Student: What is the starting design, and how does it sit?

Tutor: It's a nanobody against an N-acetyltransferase from Pseudomonadota, possibly a single domain of it.

Target: MQIAQATSENARAVAEIHVAAWRAAYRSIVPDDYLASLSIERREAKWSECIAAGDPTLLAAKKAGVVQGWLSFGKCRDIGSHKSEAEVWAIYVSPTAWSTGVGHLLWLRAKELMLEKGFKSCSLWVFPQNERAIKFYRSIGFAHDGAAAKNFELGGVLLQEVRFVSQFCY

Nanobody: QVQLQESGGGLVQAGGSLRLSCAGSGRTSLIDSMAWFRQAPGKEREFVSSIRWPGGTTVYRDSVKGRFTIARDNAANAVYLQMNSLKPEDTAVYYCAARGFPTLLGYWGQGTQVTVSS

Predicted structure:
Amino acid sequence: MQIAQATSENARAVAEIHVAAWRAAYRSIVPDDYLASLSIERREAKWSECIAAGDPTLLAAKKAGVVQGWLSFGKCRDIGSHKSEAEVWAIYVSPTAWSTGVGHLLWLRAKELMLEKGFKSCSLWVFPQNERAIKFYRSIGFAHDGAAAKNFELGGVLLQEVRFVSQFCY
Amino acid sequence: QVQLQESGGGLVQAGGSLRLSCAGSGRTSLIDSMAWFRQAPGKEREFVSSIRWPGGTTVYRDSVKGRFTIARDNAANAVYLQMNSLKPEDTAVYYCAARGFPTLLGYWGQGTQVTVSS
Repeated sequence: MQIAQATSENARAVAEIHVAAWRAAYRSIVPDDYLASLSIERREAKWSECIAAGDPTLLAAKKAGVVQGWLSFGKCRDIGSHKSEAEVWAIYVSPTAWSTGVGHLLWLRAKELMLEKGFKSCSLWVFPQNERAIKFYRSIGFAHDGAAAKNFELGGVLLQEVRFVSQFCY
Repeated sequence: QVQLQESGGGLVQAGGSLRLSCAGSGRTSLIDSMAWFRQAPGKEREFVSSIRWPGGTTVYRDSVKGRFTIARDNAANAVYLQMNSLKPEDTAVYYCAARGFPTLLGYWGQGTQVTVSS
């Protein structure tokens, strides 16, 4: 398993995993018609733009040249955040590779890069109903920090995410 | 990064109209939906309306259907909220929010005050 920054030739595979993981993980949370409307082609185009810009950072996990998962991170975008706070913007592993350690390897590499860039902590936002993701985040050192939940609209319903934080040893 | 700036708030009499605007700047190509939320004093922030880029699908809170209209200006990466037949209960700070690829949530504006006098 090789973890490296994604290249433009990875954009299609990243987009395919993005759509597949959403449909598998959010089926009982996000409306079915919204999930059905997801476009691999649109996701690929946006990922190609992100990769070319180098922002956000996008790591891909590859096994024998095949992308198994990816992690995107950058500076924390929350209002009032400090410049030393990072955020995982998204992390998805192919549903066929769940529970194989890919997500953990992606996190370890991301944390290494965050430390090199001078970040002292990392946050992420997760659906409270996404028990698989929450279990994973706890296993890699994240904890719910009690910040006010964020509300947003997706697919015609009002959804809520909660924040998890990992403090880095200093 | 994306920055959102609301404008168009103010004081209006009941039955009047206002048009709110939210302009995005920065990496706006990553935005794939925008929404309006509002928060009255002592209350929780509540959803008002949203619009999604693919298909232009709009959603409204029931209490504003038929009175409020959300629209997108694709060229400006901006959204507008036309608020007609305003009621005192519409008084709140109105926030623009954008869902930024690849995340579910990403960006919020500073808010603009709307006050509807009876």

Numbering is sequential along each chain, with no antibody scheme. The nanobody's CDR3 lies among the target's Trp22, Trp47, Trp89 and Phe127. CDR1 meets acidic target residues Glu49 and Asp55, while CDR2 and the framework lean on the target strand around Phe152 and Glu153. Every structure and effect here is computed, with no experimental confirmation.

Student: The nanobody's Leu30 rests on target Cys50, and its Arg99 on target Leu154. What are Leu30→Asn and Arg99→Val likely to do to binding?

Tutor: Likely diminish it. No reliable pose emerges. Polar asparagine and short valine may both give up packing, but their effects can't be separated.

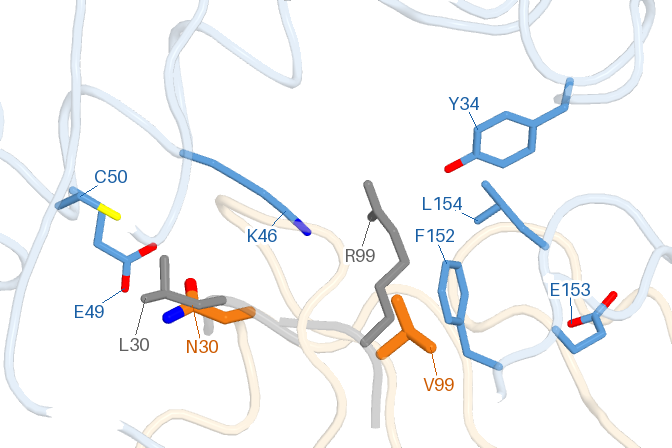
Arg99→Val and Leu30→Asn near target Cys50 and Leu154, with old side chains gray, new ones orange and target residues blue. Only one of the repeated predictions is pictured each time, with dashes for its possible hydrogen bonds; the text goes by what most predictions agree on, which may be fewer bonds.

Student: Arg27 forms salt bridges with target Glu49 and Asp55, and Gly106 grazes target Arg77. Is binding lost with Arg27→Phe and Gly106→Glu?

Tutor: Yes, predicted binding declines steeply, and the placement is uncertain. Phenylalanine can't pair with those acids, and glutamate may crowd CDR3.

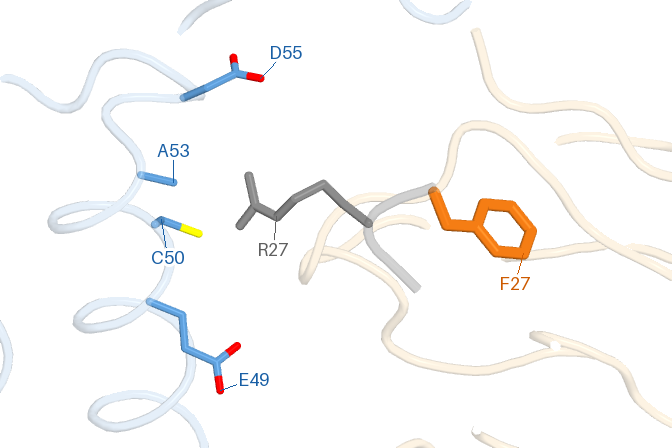
Arg27→Phe with target Glu49 and Asp55.

Student: Arg27 also hydrogen-bonds to the backbone of target Asp55, and Ser50 to target Glu153. Arg27→Lys with Ser50→Tyr: good idea or bad idea for binding?

Tutor: Bad idea; predicted binding drops sharply, with no dependable pose. Lysine keeps the charge but may not span both acids as arginine's forked tip does. The bulky tyrosine could also be responsible.

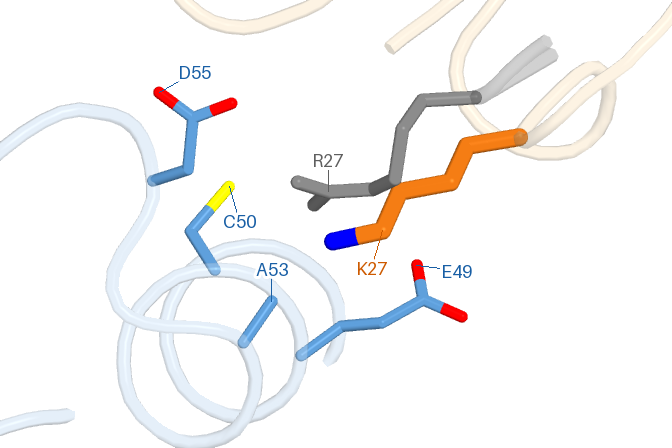
Arg27→Lys with target Glu49 and Asp55.

Student: In CDR3, Pro102 touches target Trp47, Trp89 and Ala90, and Leu105 touches target Lys150 and Phe152. Do Pro102→Tyr and Leu105→Gly improve complementarity?

Tutor: Yes, modelled binding improves, and this candidate becomes the current lead. Tyr102 packs against target His18, Trp47 and Trp89, with a backbone hydrogen bond to His18. Gly105's backbone bonds to target Glu161. The ring probably fills an aromatic hollow while glycine lets the loop settle, though neither earns credit alone.

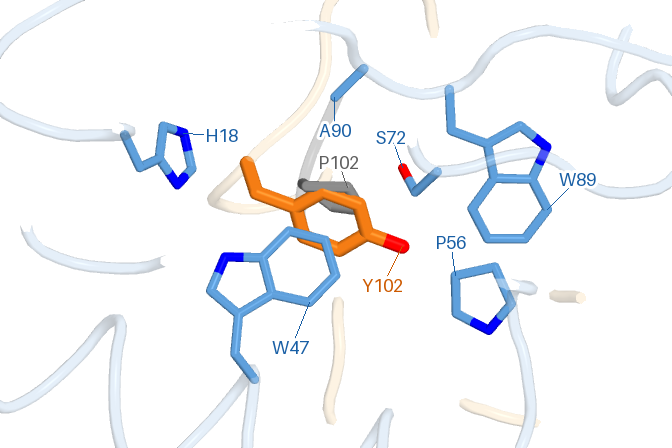
Pro102→Tyr with target His18, Trp47 and Trp89.

Student: Ser33 has no stable partner, and Ser50 bonds to target Glu153. If Ser33→Asn and Ser50→Tyr were adopted, would they be worth keeping?

Tutor: No, predicted binding declines. Asn33 only brushes target Phe152. Tyr50 touches target Glu153 without the hydrogen bond, and Tyr102 loses its bond to target His18. Both candidates carrying Tyr50 fall back, hinting that a small residue fits better there.

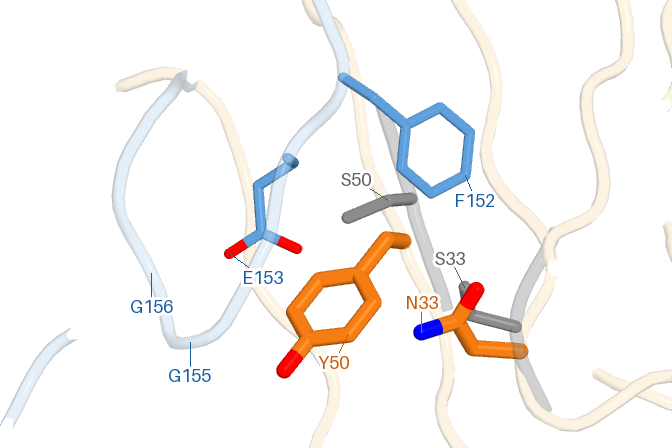
Ser50→Tyr and Ser33→Asn with target Phe152 and Glu153.

Student: Arg52 in CDR2 lies against target Tyr34, and Gly105 bonds to target Glu161. What are Arg52→Phe and Gly105→Ser likely to do?

Tutor: Likely diminish binding greatly. Phe52 still meets Tyr34, but Ser105 touches target Lys150 instead, and the backbone bonds to target Glu161 and His18 disappear. A side chain at 105 may shift the loop, though Phe52 could contribute.

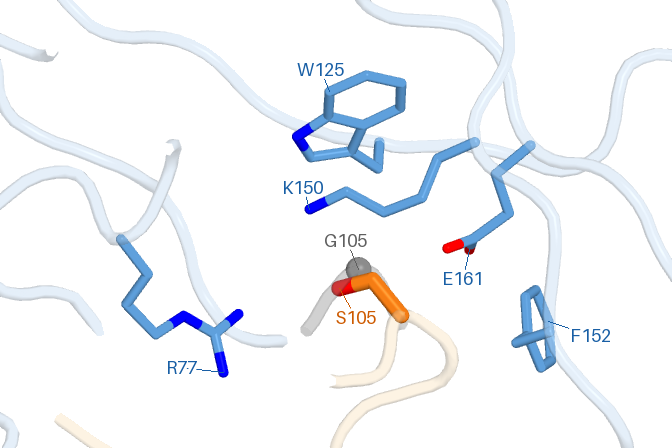
Gly105→Ser with target Lys150, Phe152 and Glu161.

Student: Tyr102 sits among target His18, Trp47 and Trp89, while Thr103 bonds to target Arg77 and touches Trp89. Is binding lost with Tyr102→Arg and Thr103→Asn?

Tutor: Yes, predicted binding falls heavily. Arg102 finds no lasting partner, Asn103 rests on target Ala90, and Gly105's bond to target Glu161 goes too. Trading a ring for a charge and altering its neighbor apparently unseats CDR3.

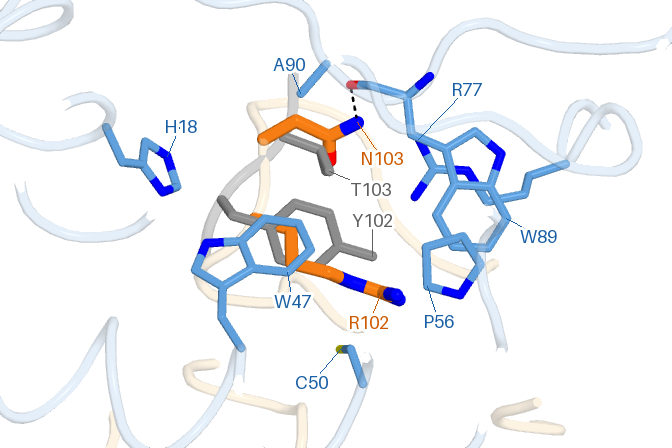
Tyr102→Arg and Thr103→Asn with target Trp47, Arg77 and Trp89.

Student: Ile31 in CDR1 grazes target Arg42, and Arg52 lies against target Tyr34. Ile31→Leu with Arg52→Tyr: good idea or bad?

Tutor: Neither, really. Predicted binding holds steady, so the current lead stays. Leu31's backbone bonds to target Lys46. Tyr52 keeps Tyr34 and hydrogen-bonds to target Glu153 and the Gly155 backbone. Tyr102 loses its bond to target His18, perhaps offsetting those gains.

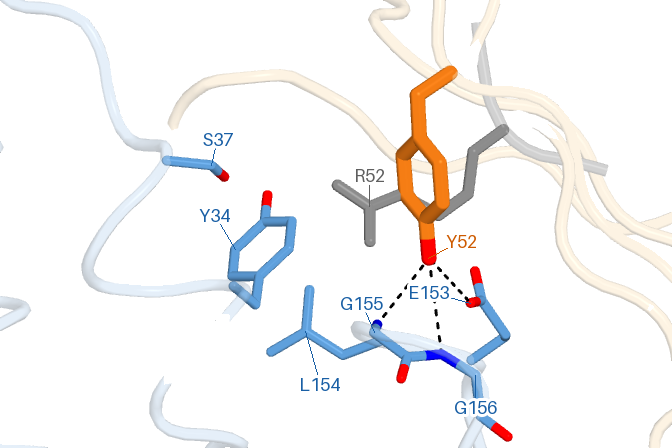
Arg52→Tyr with target Tyr34, Glu153 and Gly155.

Student: Neither Ser33 nor Gly100 touches the target consistently. Do Ser33→His and Gly100→Arg improve complementarity?

Tutor: Yes, computed binding improves, and both mutations enter the current lead. His33 hydrogen-bonds to target Glu153, and Arg100 lies against target Trp89. Engaging two idle positions plausibly outweighs losing contacts with target Arg42 and Arg43.

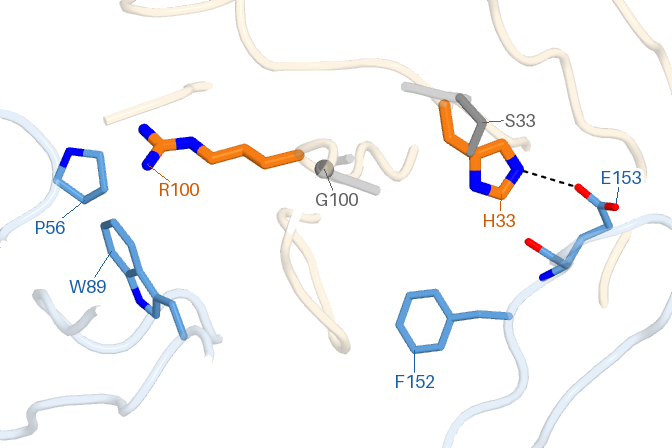
Gly100→Arg and Ser33→His with target Trp89 and Glu153.

Student: Arg52 still meets target Tyr34, and Tyr102 now touches target Trp47, Pro56 and Trp89. Would Arg52→Glu and Tyr102→Phe be worth keeping?

Tutor: No, modelled binding declines. Glu52 forms a salt bridge with target Arg42, while Phe102 moves toward target His18, Arg42, Arg43 and Lys46. The nanobody's Arg99 and Leu104 both lose target Glu161. The new charge pair seemingly can't compensate for a rearranged CDR3.

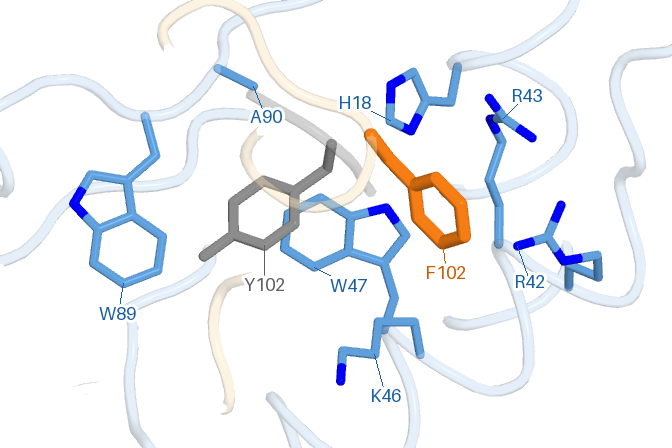
Tyr102→Phe with target His18, Arg43, Trp47 and Trp89.

Student: Leu104 nestles among target Trp22, Trp125, Val126, Phe127 and Glu161, and Tyr102 lies by the target's Trp47 and Trp89. What are Tyr102→Met and Leu104→Trp likely to do?

Tutor: Likely weaken binding severely. There's no trustworthy pose, so I can only suggest that tryptophan overfills leucine's pocket or methionine poorly replaces a flat ring.

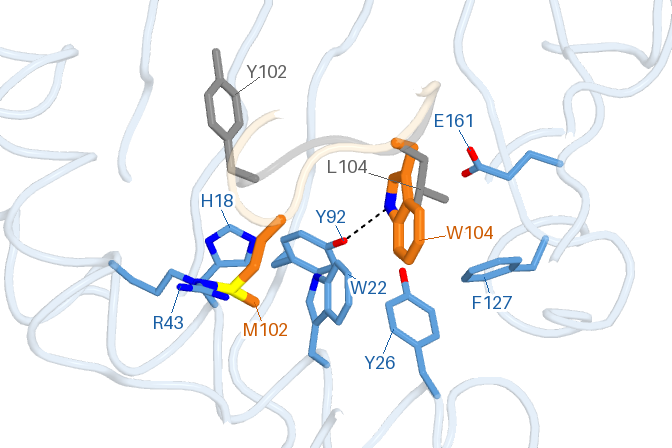
Leu104→Trp and Tyr102→Met with target His18, Trp22 and Phe127.

Student: Phe101 packs against target His18, Arg43, Lys46 and Trp47, and Leu104 occupies that pocket. Is binding lost with Phe101→Leu and Leu104→Arg?

Tutor: Yes, predicted binding drops steeply, and the pose is unresolved. Burying arginine in a largely hydrophobic pocket is probably costly, and leucine offers less surface than phenylalanine.

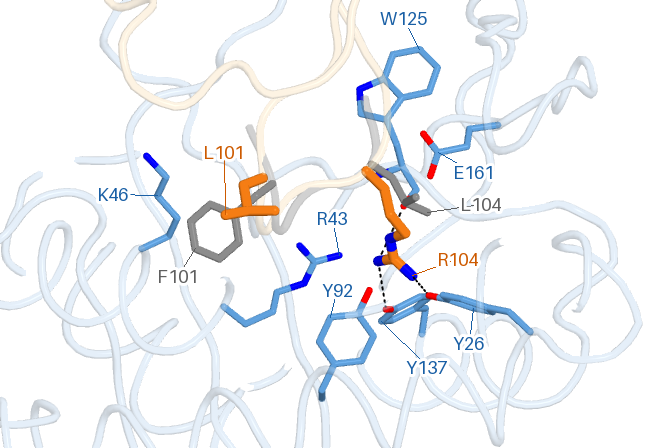
Leu104→Arg and Phe101→Leu with target Arg43, Lys46 and Trp125.

Student: Suppose Leu104 stays. Leu30 touches target Cys50, and Phe101 has those same partners. Leu30→Ser with Phe101→Leu: good idea or bad?

Tutor: Bad idea; predicted affinity falls a long way. Ser30 merely skims target Lys46, Glu49 and Cys50. Leu101 keeps a backbone bond to target Arg43 but loses the ring's packing. Both smaller side chains likely leave this target helix poorly covered.

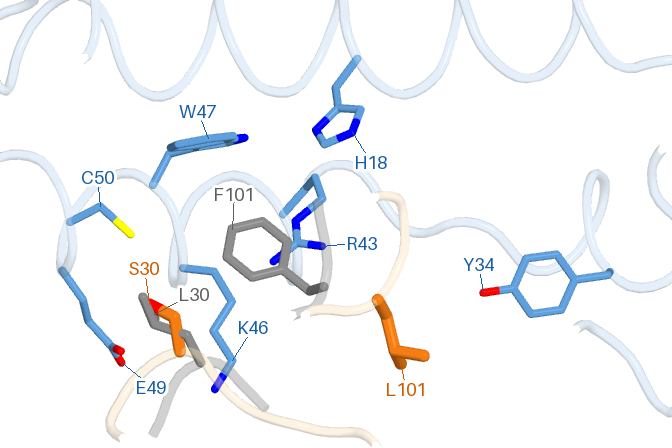
Phe101→Leu and Leu30→Ser with target Lys46, Trp47 and Cys50.

Student: Ser29 hydrogen-bonds to target Lys46 and Glu49, and His33 to target Glu153. Do Ser29→Thr and His33→Ser improve complementarity?

Tutor: Yes, predicted binding improves, making this the current lead. Thr29 keeps the Glu49 bond, and Ser33 is idle again. Leu30 gains target Lys46, while framework residues Phe37 and Glu44 gain target Phe152 and Ala148. The nanobody may sit more snugly, though the mutated residues' own contacts don't explain the gain. Evidently His33's bond is dispensable here.

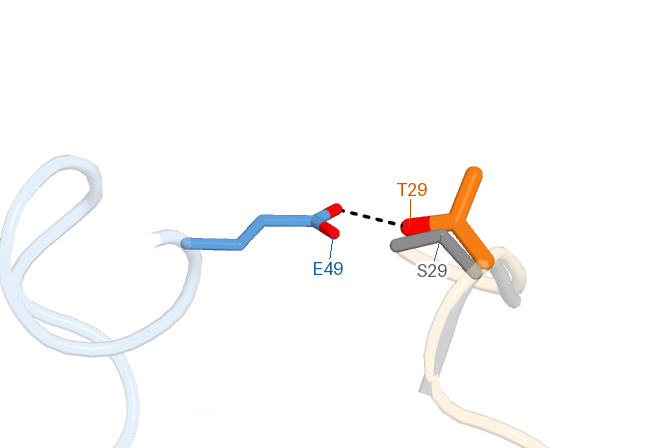
Ser29→Thr with target Glu49.

Student: Arg99 touches target Phe152 and forms a salt bridge with target Glu161, which Gly105's backbone also binds. Would Arg99→Tyr and Gly105→Leu be worth keeping?

Tutor: No, predicted binding declines sharply, without a credible pose. Tyrosine can't make the salt bridge. Leu105 is accommodated in the starting design, but may not suit the remodelled loop.

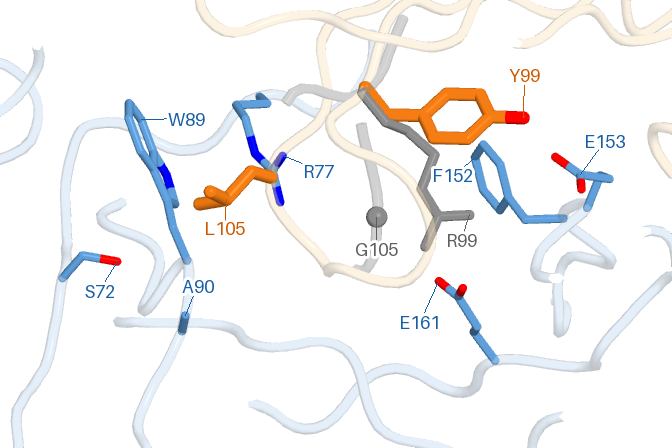
Gly105→Leu and Arg99→Tyr, laid onto the earlier design's pose, with target Phe152 and Glu161.

Student: Thr29 bonds to target Glu49. Leu104 fills its pocket, and its backbone bonds to target Arg77. What are Thr29→Ser and Leu104→Pro likely to do?

Tutor: Likely diminish binding greatly, and no firm pose appears. Earlier leads accommodate Ser29, so proline is the stronger suspect: it stiffens the backbone and lacks leucine's reach.

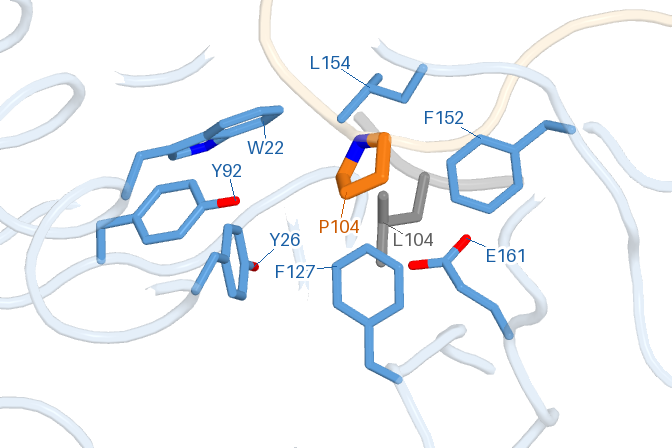
Leu104→Pro with target Trp22, Phe127 and Glu161.

Student: Which design comes out best?

Tutor: The one carrying Ser29→Thr, Gly100→Arg, Pro102→Tyr and Leu105→Gly. It has a confidently modelled interface and is predicted to bind far better than the start.

Its sequence: QVQLQESGGGLVQAGGSLRLSCAGSGRTTLIDSMAWFRQAPGKEREFVSSIRWPGGTTVYRDSVKGRFTIARDNAANAVYLQMNSLKPEDTAVYYCAARRFYTLGGYWGQGTQVTVSS

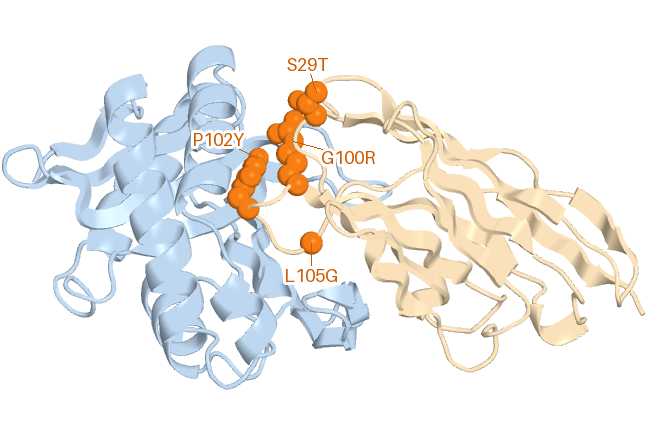
The whole final complex, with the target pale blue, the nanobody pale orange and side chains differing from the start as orange spheres.

Student: So what does this target want from a binder?

Tutor: The predictions favor a CDR3 with aromatic Phe101 against target His18 and Trp47, Tyr102 between target Trp47 and Trp89, and medium-sized, hydrophobic Leu104 beside target Trp125 and Phe127. Thr103 supplies a hydrogen bond to target Arg77, and tiny Gly105 offers its backbone to target Glu161.

Around that core, they favor arginines facing the target's acids: Arg27 with Glu49 and Asp55, Arg99 with Glu161, and Arg100 with Asp55. In CDR1, Thr29's hydroxyl and Leu30's hydrophobic side chain suit the target helix at Glu49 and Cys50. Position 52 seems more tolerant, accepting arginine or tyrosine.

They disfavor replacing Arg27 or Arg99, shrinking 30 or 101, enlarging 50 or Gly105, swapping out Tyr102, and putting bulk, charge or proline at 104. Since the mutations come in pairs, each single-position preference remains an inference.